Side-chain swaps in a nanobody against bacterial ribosomal protein bS20

The starting design was a 116-residue nanobody, modelled against a helical surface of bS20, a protein of the small ribosomal subunit in bacteria. All structures and changes in binding described here were computed, and none was measured in an experiment.

Target sequence: MANHKSSLKRIRANEAKRLRNRYQHKTTRTMVKKLRATHDKVAASDLYKQVASALDKLAKKNIIHKNKAANQKSKLAKLVNKLAA

Starting nanobody: QVQLQESGGGLVQPGGSLRLSCAASGDSISNYNPGWYRQSPGKQRELVATIFNDGETDHVYSVKGRFTISRENAKNAWYLQMNSLKPEDTGVYYCHAINANINESWGQGTQVTVSS

The predicted pose of the binder on its target:
């Protein structure tokens, strides 16, 4: 009885978190995909600034962990730095 | 920048219905994912429903089957149809939009009160 109610409360909390994450993650995932498909270094550098800002905002809101944001920013920065000028 | 304005809130009996509207100006809602939040007294603001550009919707469990989010791109607006209202649905309802840059826009809120 008590474990069943506790399990339902946890399930509802997880659903709410998943709904918020999906609402906000979808826009960030779209921007990351756009950046990865951008081959002009100037355009990619400008888009990177927007994507990095979006990742930092998500971390500040506790939607993603700060380490995840830092890791994604680092990977994307390396990608942009490899592009021909 | 998109500006948002709610309407349609009010006092309603349990089991009743309300339709909330959110009018957007200054930008197209096609650049945003629209949503509705609510805040009950003494509680944190919670996301209630969302609609995405592909037409997919999400609703929080407590309103599923009772509330329906929809959008009308031609009118730059979206809606929350609230049926079978319960006292626990009482709160301030906010329309919300978020763009690809994680810039959020909020309406001012509209009060919904479900009471005898």
């Amino acid at each position: 009885m008590a474990n069943h109610k506790s399990s339902l409360k946890r399930i509802r909390a997880n659903e709410a978190k998943r709904l918020r994450n999906r609402y906000q993650h979808k826009t960030t995932r779209t921007m990351v995909k756009k950046l990865r498909a951008t081959h002009d270094k100037v355009a990619a550098s400008d888009l990177y600034k927007q994507v990095a800002s979006a990742l930092d905002k998500l971390a500040k809101k506790n939607i993603i962990h700060k380490n995840k944001a830092a890791n994604q920013k680092s990977k994307l920065a390396k990608l942009v730095n490899k592009l021909a000028a | 920048q998109v500006q948002l304005q709610e309407s349609g809130g009010g006092l309603v009996q349990p089991g009743g219905s309300l339709r909330l509207s959110c009018a957007a100006s200054g930008d197209s809602i096609s650049n945003y994912n629209p949503g509705w939040y609510r805040q009950s007294p003494g509680k944190q603001r919670e996301l209630v429903a969302t609609i995405f550009n592909d037409g997919e919707t999400d609703h929080v469990y407590s309103v599923k089957g009772r509330f329906t989010i929809s959008r009308e791109n031609a009118k730059n607006a979206w809606y929350l149809q609230m049926n079978s209202l319960k006292p626990e649905d009482t709160g301030v309802y906010y329309c919300h939009a978020i763009n690809a840059n994680i810039n959020e826009s909020w309406g001012q809120g509209t009060q919904v009160t479900v009471s005898s």

Residues are numbered sequentially along each chain, without an antibody numbering scheme. The nanobody gathered around target Tyr23, with hydrogen bonds from Asn33, Gly35 and His96 and packing from Tyr37, Leu47, Thr50, Phe52 and Ile98. In CDR2, Asp54, Glu56 and Asp58 formed salt bridges with the target's Arg22 and Lys26, while CDR3 reached toward target Met31, Ala54 and Lys57. Every swap was in the nanobody, and each variant was built on, and compared with, the running best.

The first variant was F52W, in CDR2, where Phe52 lay against target Arg22, Tyr23 and Lys26. The swap was predicted to be deleterious. No reliable binding pose emerged, so any explanation is tentative, but the larger indole may have been hard to fit among those residues.

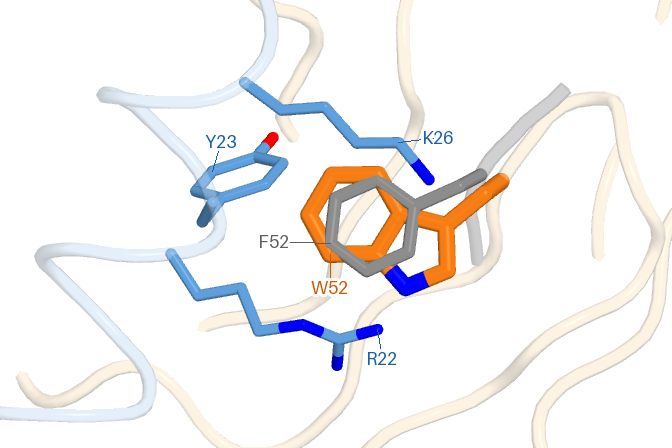
F52W laid onto the earlier design's pose near target Arg22, Tyr23 and Lys26, with the old side chain gray, the new one orange and target residues blue. The close-ups each come from a single predicted structure, whose polar contacts are dashed; some don't hold up in repeat predictions, and the text doesn't count them.

Next came P34N/G35Y/A100I. In CDR1, Pro34 grazed target Tyr23 and Gly35 made a backbone hydrogen bond to it; in CDR3, Ala100 touched target Met31. Predicted affinity was lower, and the complex could not be modelled with confidence. A ring in place of glycine might have crowded Tyr23, though no swap could be blamed individually.

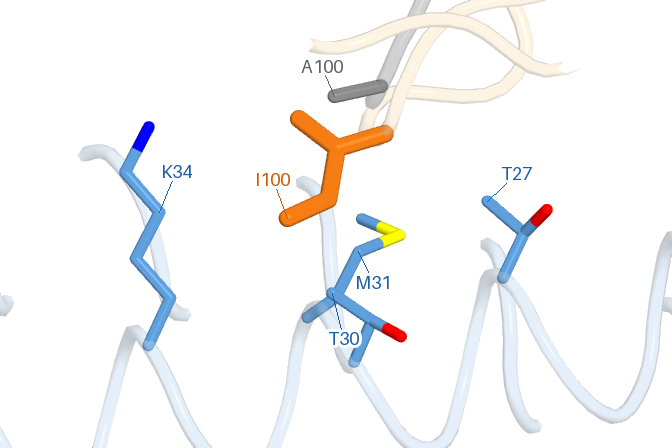
A100I with target Thr27, Thr30, Met31 and Lys34.

T50F changed a CDR2 threonine that rested against target Tyr23. This was predicted to be beneficial, and the variant became the running best. Phe50 kept that contact and extended to target Leu19 and Arg22, while binder Asp58 added packing against Arg22. The broad ring probably covered nonpolar surface beyond threonine's reach, including the hydrocarbon stem of the arginine.

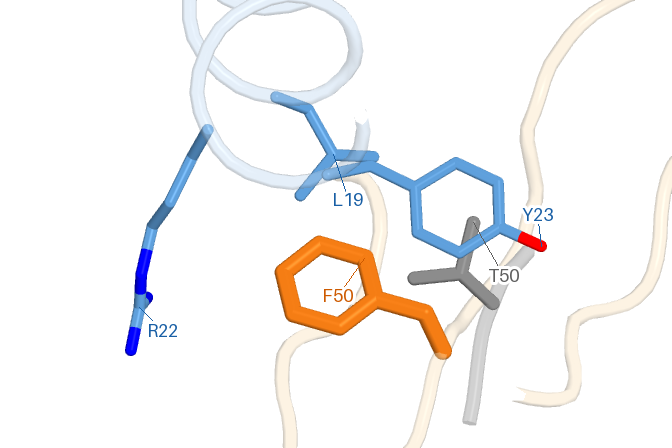
T50F with target Leu19, Arg22 and Tyr23.

In CDR3, N101Q lengthened an asparagine that now leaned on target Gln50. The predicted effect was neutral, and the swap was not kept. Gln101 made a hydrogen bond to Gln50 and a backbone hydrogen bond to target Lys57. Such bonds may gain little when they merely replace bonds to water.

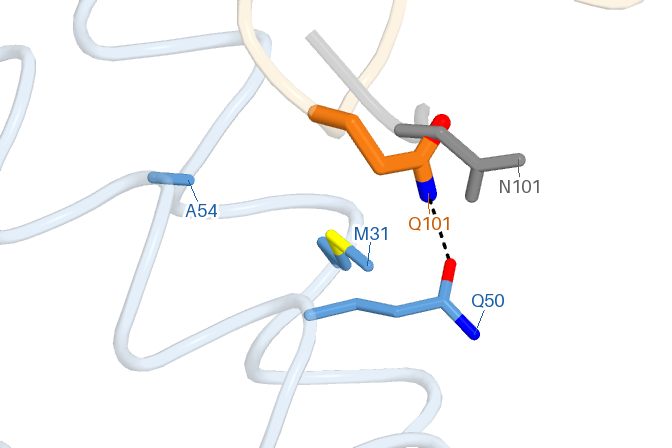
N101Q with target Met31, Gln50 and Ala54.

The same swap appeared in F52M/I98Y/N101Q. Beforehand, Phe52 touched target Tyr23 and Lys26, Ile98 in CDR3 touched Tyr23, and Asn101 touched Gln50. The combination was predicted to be advantageous and became the running best.

Tyr98 spread across target Tyr23, Gln24 and Thr27, Met52 retained only Lys26, and Gln101 lay against Gln50 with a backbone hydrogen bond to Lys57. Binder Phe50 and Glu56 gained packing against Lys26, while Asp54 lost its salt bridge to that lysine and Ile102 lost contact with Lys57. The tyrosine's wider coverage is a plausible contributor, but neither it nor Met52 was tested alone.

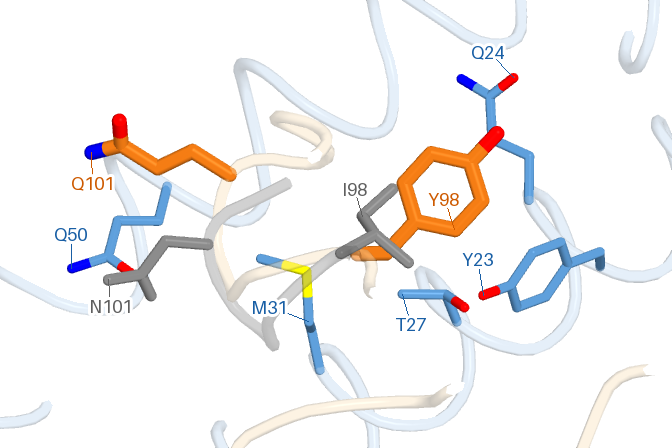
I98Y and N101Q with target Tyr23, Gln24, Thr27, Met31 and Gln50.

P34M replaced the CDR1 proline that skimmed target Tyr23. It was predicted to be tolerated, without any gain, and was left behind. Met34 was just as marginal a contact. Elsewhere, small changes may have cancelled: binder Met52 and Val60 picked up target Tyr23 and Leu19 respectively, while binder Leu47, Tyr98 and Ile102 each gave up some packing.

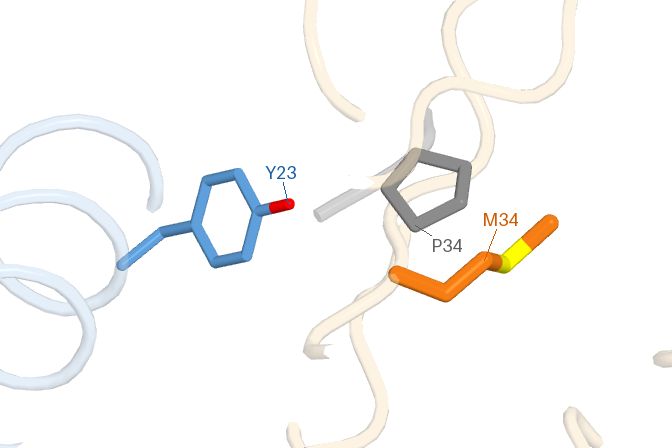
P34M with target Tyr23.

A100V enlarged a CDR3 alanine that was now only just within reach of target Met31 and Gln50. Predicted affinity was essentially unchanged, so alanine stayed. Valine touched the same residues just as lightly, apparently adding little useful surface.

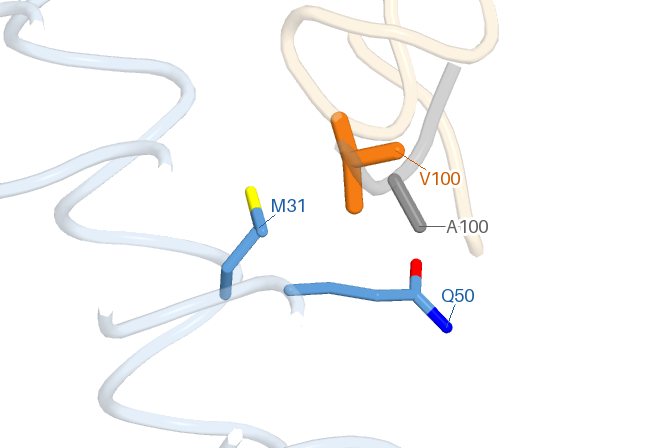
A100V with target Met31 and Gln50.

F50L exchanged the ring that contacted target Leu19, Arg22, Tyr23 and Lys26 for a branched aliphatic group. The swap was predicted to be highly damaging, and no dependable pose was found. Hydrophobicity alone seemed insufficient here; the reach and flat shape of phenylalanine probably mattered.

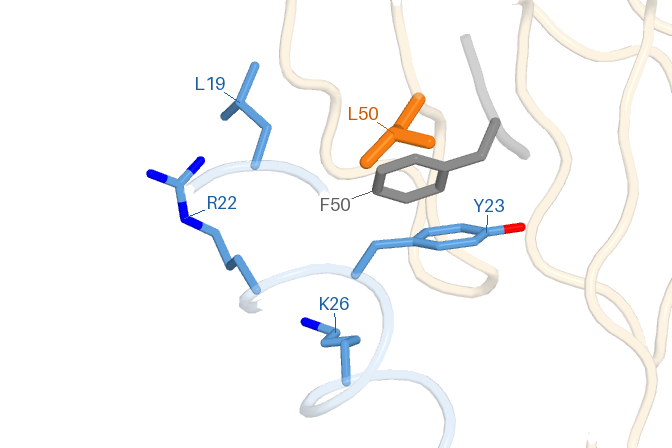
F50L with target Leu19, Arg22, Tyr23 and Lys26.

F50T/Y98F/N103G altered that ring again, together with Tyr98, which covered target Tyr23, Gln24 and Thr27, and Asn103 in CDR3, which hydrogen-bonded to target Lys57. The predicted effect was strongly negative, with the placement of the nanobody left uncertain. Reverting position 50 presumably forfeited its earlier gain, but the loss of the tyrosine hydroxyl or the asparagine amide could also have contributed.

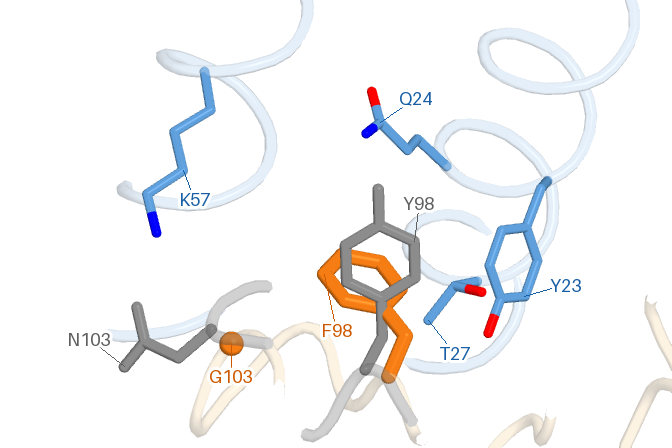
Y98F and N103G with target Tyr23, Gln24, Thr27 and Lys57.

In CDR1, N33M replaced an asparagine that had a backbone hydrogen bond to target Tyr23 and a further hydrogen bond to Thr27. Predicted affinity was much higher, making this the running best.

Met33 preserved the backbone bond and lay along target Thr27 and Thr30. Binder Asn31 gained a hydrogen bond to target Lys34, Asn53 met Thr30 and Ala100 met Gln50, although Glu56 stopped packing against Lys26. Threonine offers a methyl group as well as a hydroxyl, so a flexible nonpolar chain may have suited this patch better than an amide and helped neighbouring residues settle.

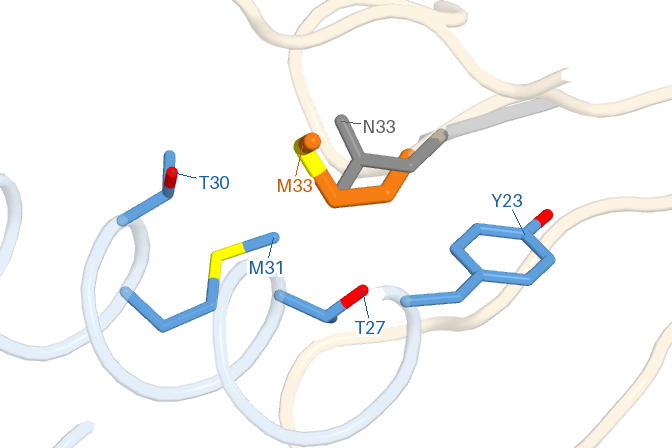
N33M with target Tyr23, Thr27, Thr30 and Met31.

Y32H/G35Q/A100R involved Tyr32 in CDR1, which brushed target Met31; Gly35, with its backbone bond to Tyr23; and Ala100, now against Met31 and Gln50. Together the swaps were predicted to be very harmful, and they yielded no trustworthy pose. Crowding at positions 35 or 100 was possible, as was repulsion between the arginine and this lysine-rich target.

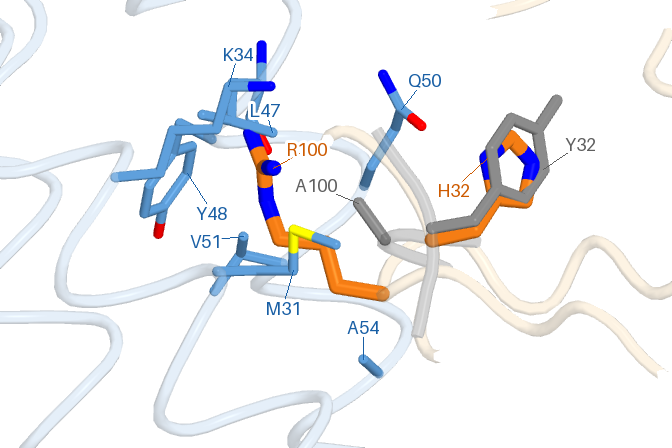
A100R and Y32H laid onto the earlier design's pose, with target residues including Met31, Lys34, Leu47 and Gln50.

G35Y/F50N/A100Y changed the same glycine and alanine, along with the phenylalanine spanning target Leu19, Arg22, Tyr23 and Lys26. This variant was predicted to be severely deleterious, and its binding mode was unresolved. It removed a useful ring and added rings where the residues had been small, and either change might have sufficed.

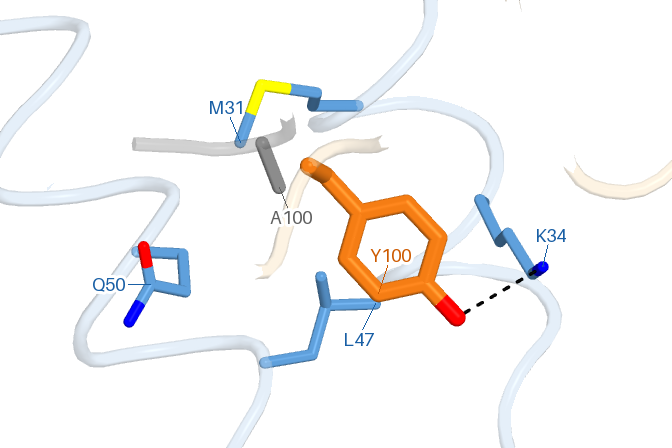
A100Y with target Met31, Lys34, Leu47 and Gln50.

P34M was then tried with Met33 next door, the proline still making only a glancing contact with target Tyr23. This time the predicted effect was negative. Met34 remained peripheral, but the pose shifted: binder Met33 and Gly35 lost their backbone bonds to Tyr23, and Asn31 lost its bond to Lys34. Contacts gained by binder Met52 with Tyr23 and Thr27, and a salt bridge from Glu56 to Arg22, evidently did not compensate. Proline's rigidity may have become more valuable once CDR1 made more extensive contact.

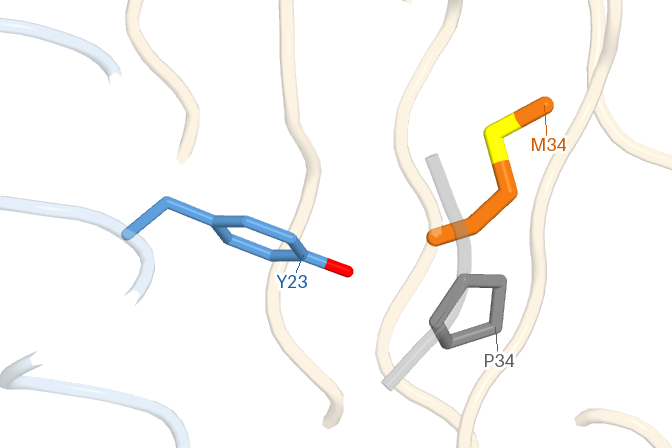
P34M beside target Tyr23.

In S30H/N53R/D58R, Ser30 of CDR1 had been at the fringe of target Lys34. In CDR2, Asn53 had touched Thr30, and Asp58 had lain against Leu19 and Arg22, forming a salt bridge with the latter. Predicted affinity fell sharply, and no convincing complex was obtained. Reversing the charge opposite Arg22 and adding another arginine near a basic surface probably caused repulsion, although the swaps were not separated.

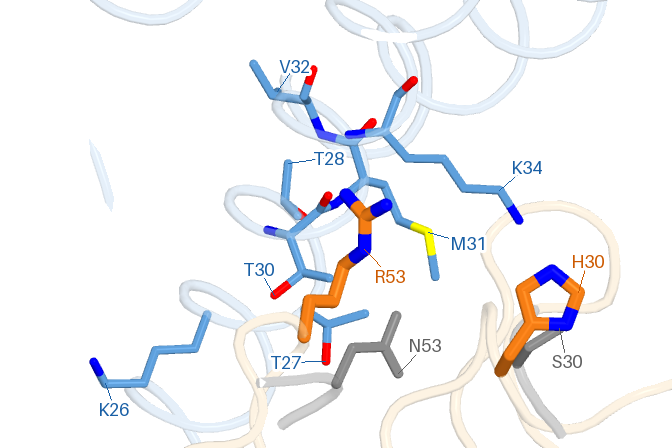
N53R and S30H laid onto the earlier design's pose, with target residues including Lys26, Thr27, Thr30, Met31 and Lys34.

A100V was also repeated, now that the alanine sat against target Met31 and Gln50. In this setting it was predicted to be strongly damaging. Valine kept both contacts and reached target Leu47 and Val51, while binder Gln101 lost contact with target Ser53. The longer contact list does not explain the result. Possibly a site that had room for valine when loosely engaged had become too snug for it.

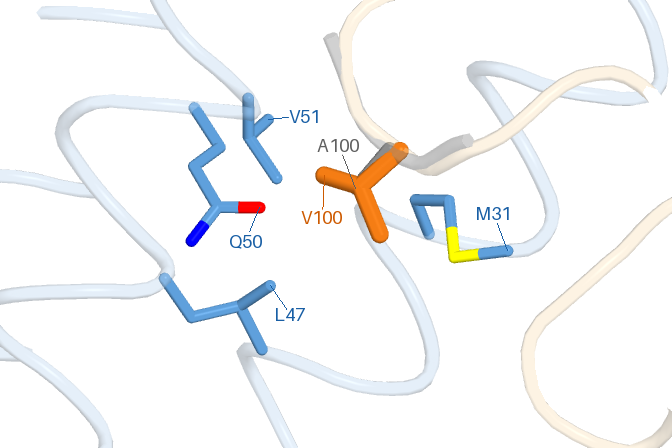
A100V with target Met31, Leu47, Gln50 and Val51.

E104G removed a CDR3 glutamate that no longer had a consistent partner on the target. The swap was predicted to be markedly harmful. Glycine had no steady partner either, yet binder Gly35 lost its backbone bond to target Tyr23, His96 its packing against Tyr23, and Ala100 its contact with Gln50; Glu56 regained packing against Lys26. The effect was probably indirect, through a floppier loop or weaker long-range attraction to the positively charged target.

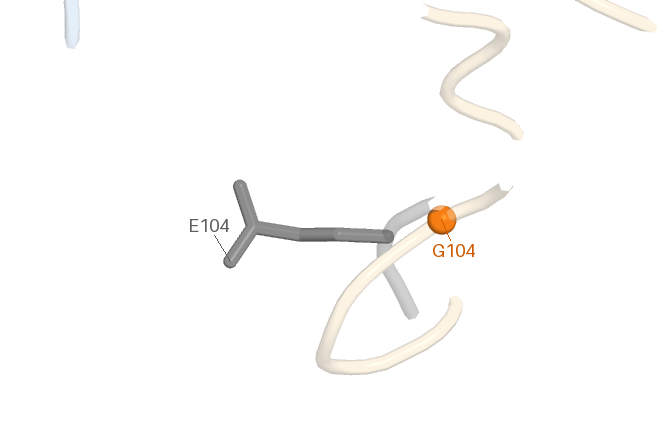
E104G, with no target residue close enough to be drawn.

F50M put a flexible chain in place of the ring lying across target Leu19, Arg22, Tyr23 and Lys26. Predicted affinity was far lower. Met50 held on to Arg22 and Tyr23 but lost Leu19 and Lys26. As with leucine, a nonpolar side chain without the ring seemed unable to span the patch.

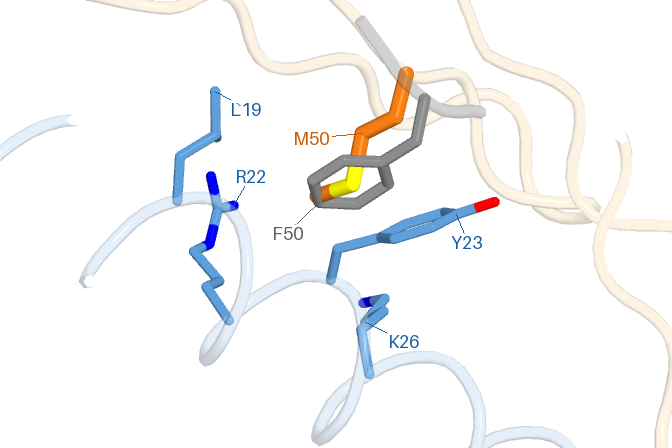
F50M with target Leu19, Arg22, Tyr23 and Lys26.

Y32S/N53T/N99K changed Tyr32, at the edge of target Met31; Asn53, against Thr30; and Asn99 in CDR3, in faint contact with Thr27 and Met31. The predicted effect was negative and large. Ser32 had no stable contact, Thr53 only grazed Thr30, and Lys99 only grazed Met31. Binder Asn31, Tyr98 and Ala100 lost their respective contacts with target Lys34, Gln24 and Met31, though Glu56 gained a salt bridge to Arg22. These peripheral residues may have supported the loops, but their separate roles were unresolved.

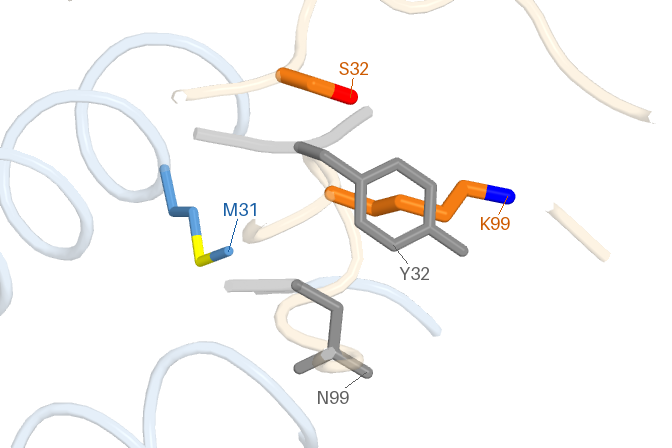
N99K and Y32S with target Met31.

The best design overall was therefore the one reached with N33M, carrying N33M/T50F/F52M/I98Y/N101Q. Its interface was modelled with confidence, and its predicted affinity was much higher than that of the starting design.

Final nanobody: QVQLQESGGGLVQPGGSLRLSCAASGDSISNYMPGWYRQSPGKQRELVAFIMNDGETDHVYSVKGRFTISRENAKNAWYLQMNSLKPEDTGVYYCHAYNAQINESWGQGTQVTVSS

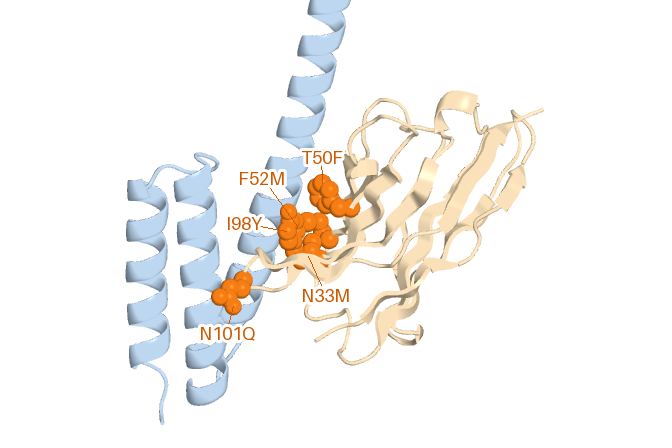
The whole final complex, with the target pale blue, the binder pale orange and the side chains that differ from the start as orange spheres.

For this target, the predictions favored a binder that enclosed Tyr23 and covered the helical surface around it. The clearest preferences were phenylalanine at binder position 50, spanning target Leu19, Arg22, Tyr23 and Lys26, and methionine at 33, along target Thr27 and Thr30. Binder Met33, Gly35 and His96 supplied hydrogen bonds to Tyr23. Tyr98, Met52 and Gln101 were favored only as a group. Around this core, acidic Glu56 and Asp58 paired with target Lys26 and Arg22, and polar Asn31 and Asn103 bonded to target Lys34 and Lys57.

The predictions argued against leucine or methionine at binder position 50 and tryptophan at 52. With Met33 present, they favored keeping Pro34, the small Ala100 and Glu104, even though the proline and glutamate made little direct contact. Larger residues at 35 and added positive charge also appeared best avoided, although that evidence came only from combined swaps.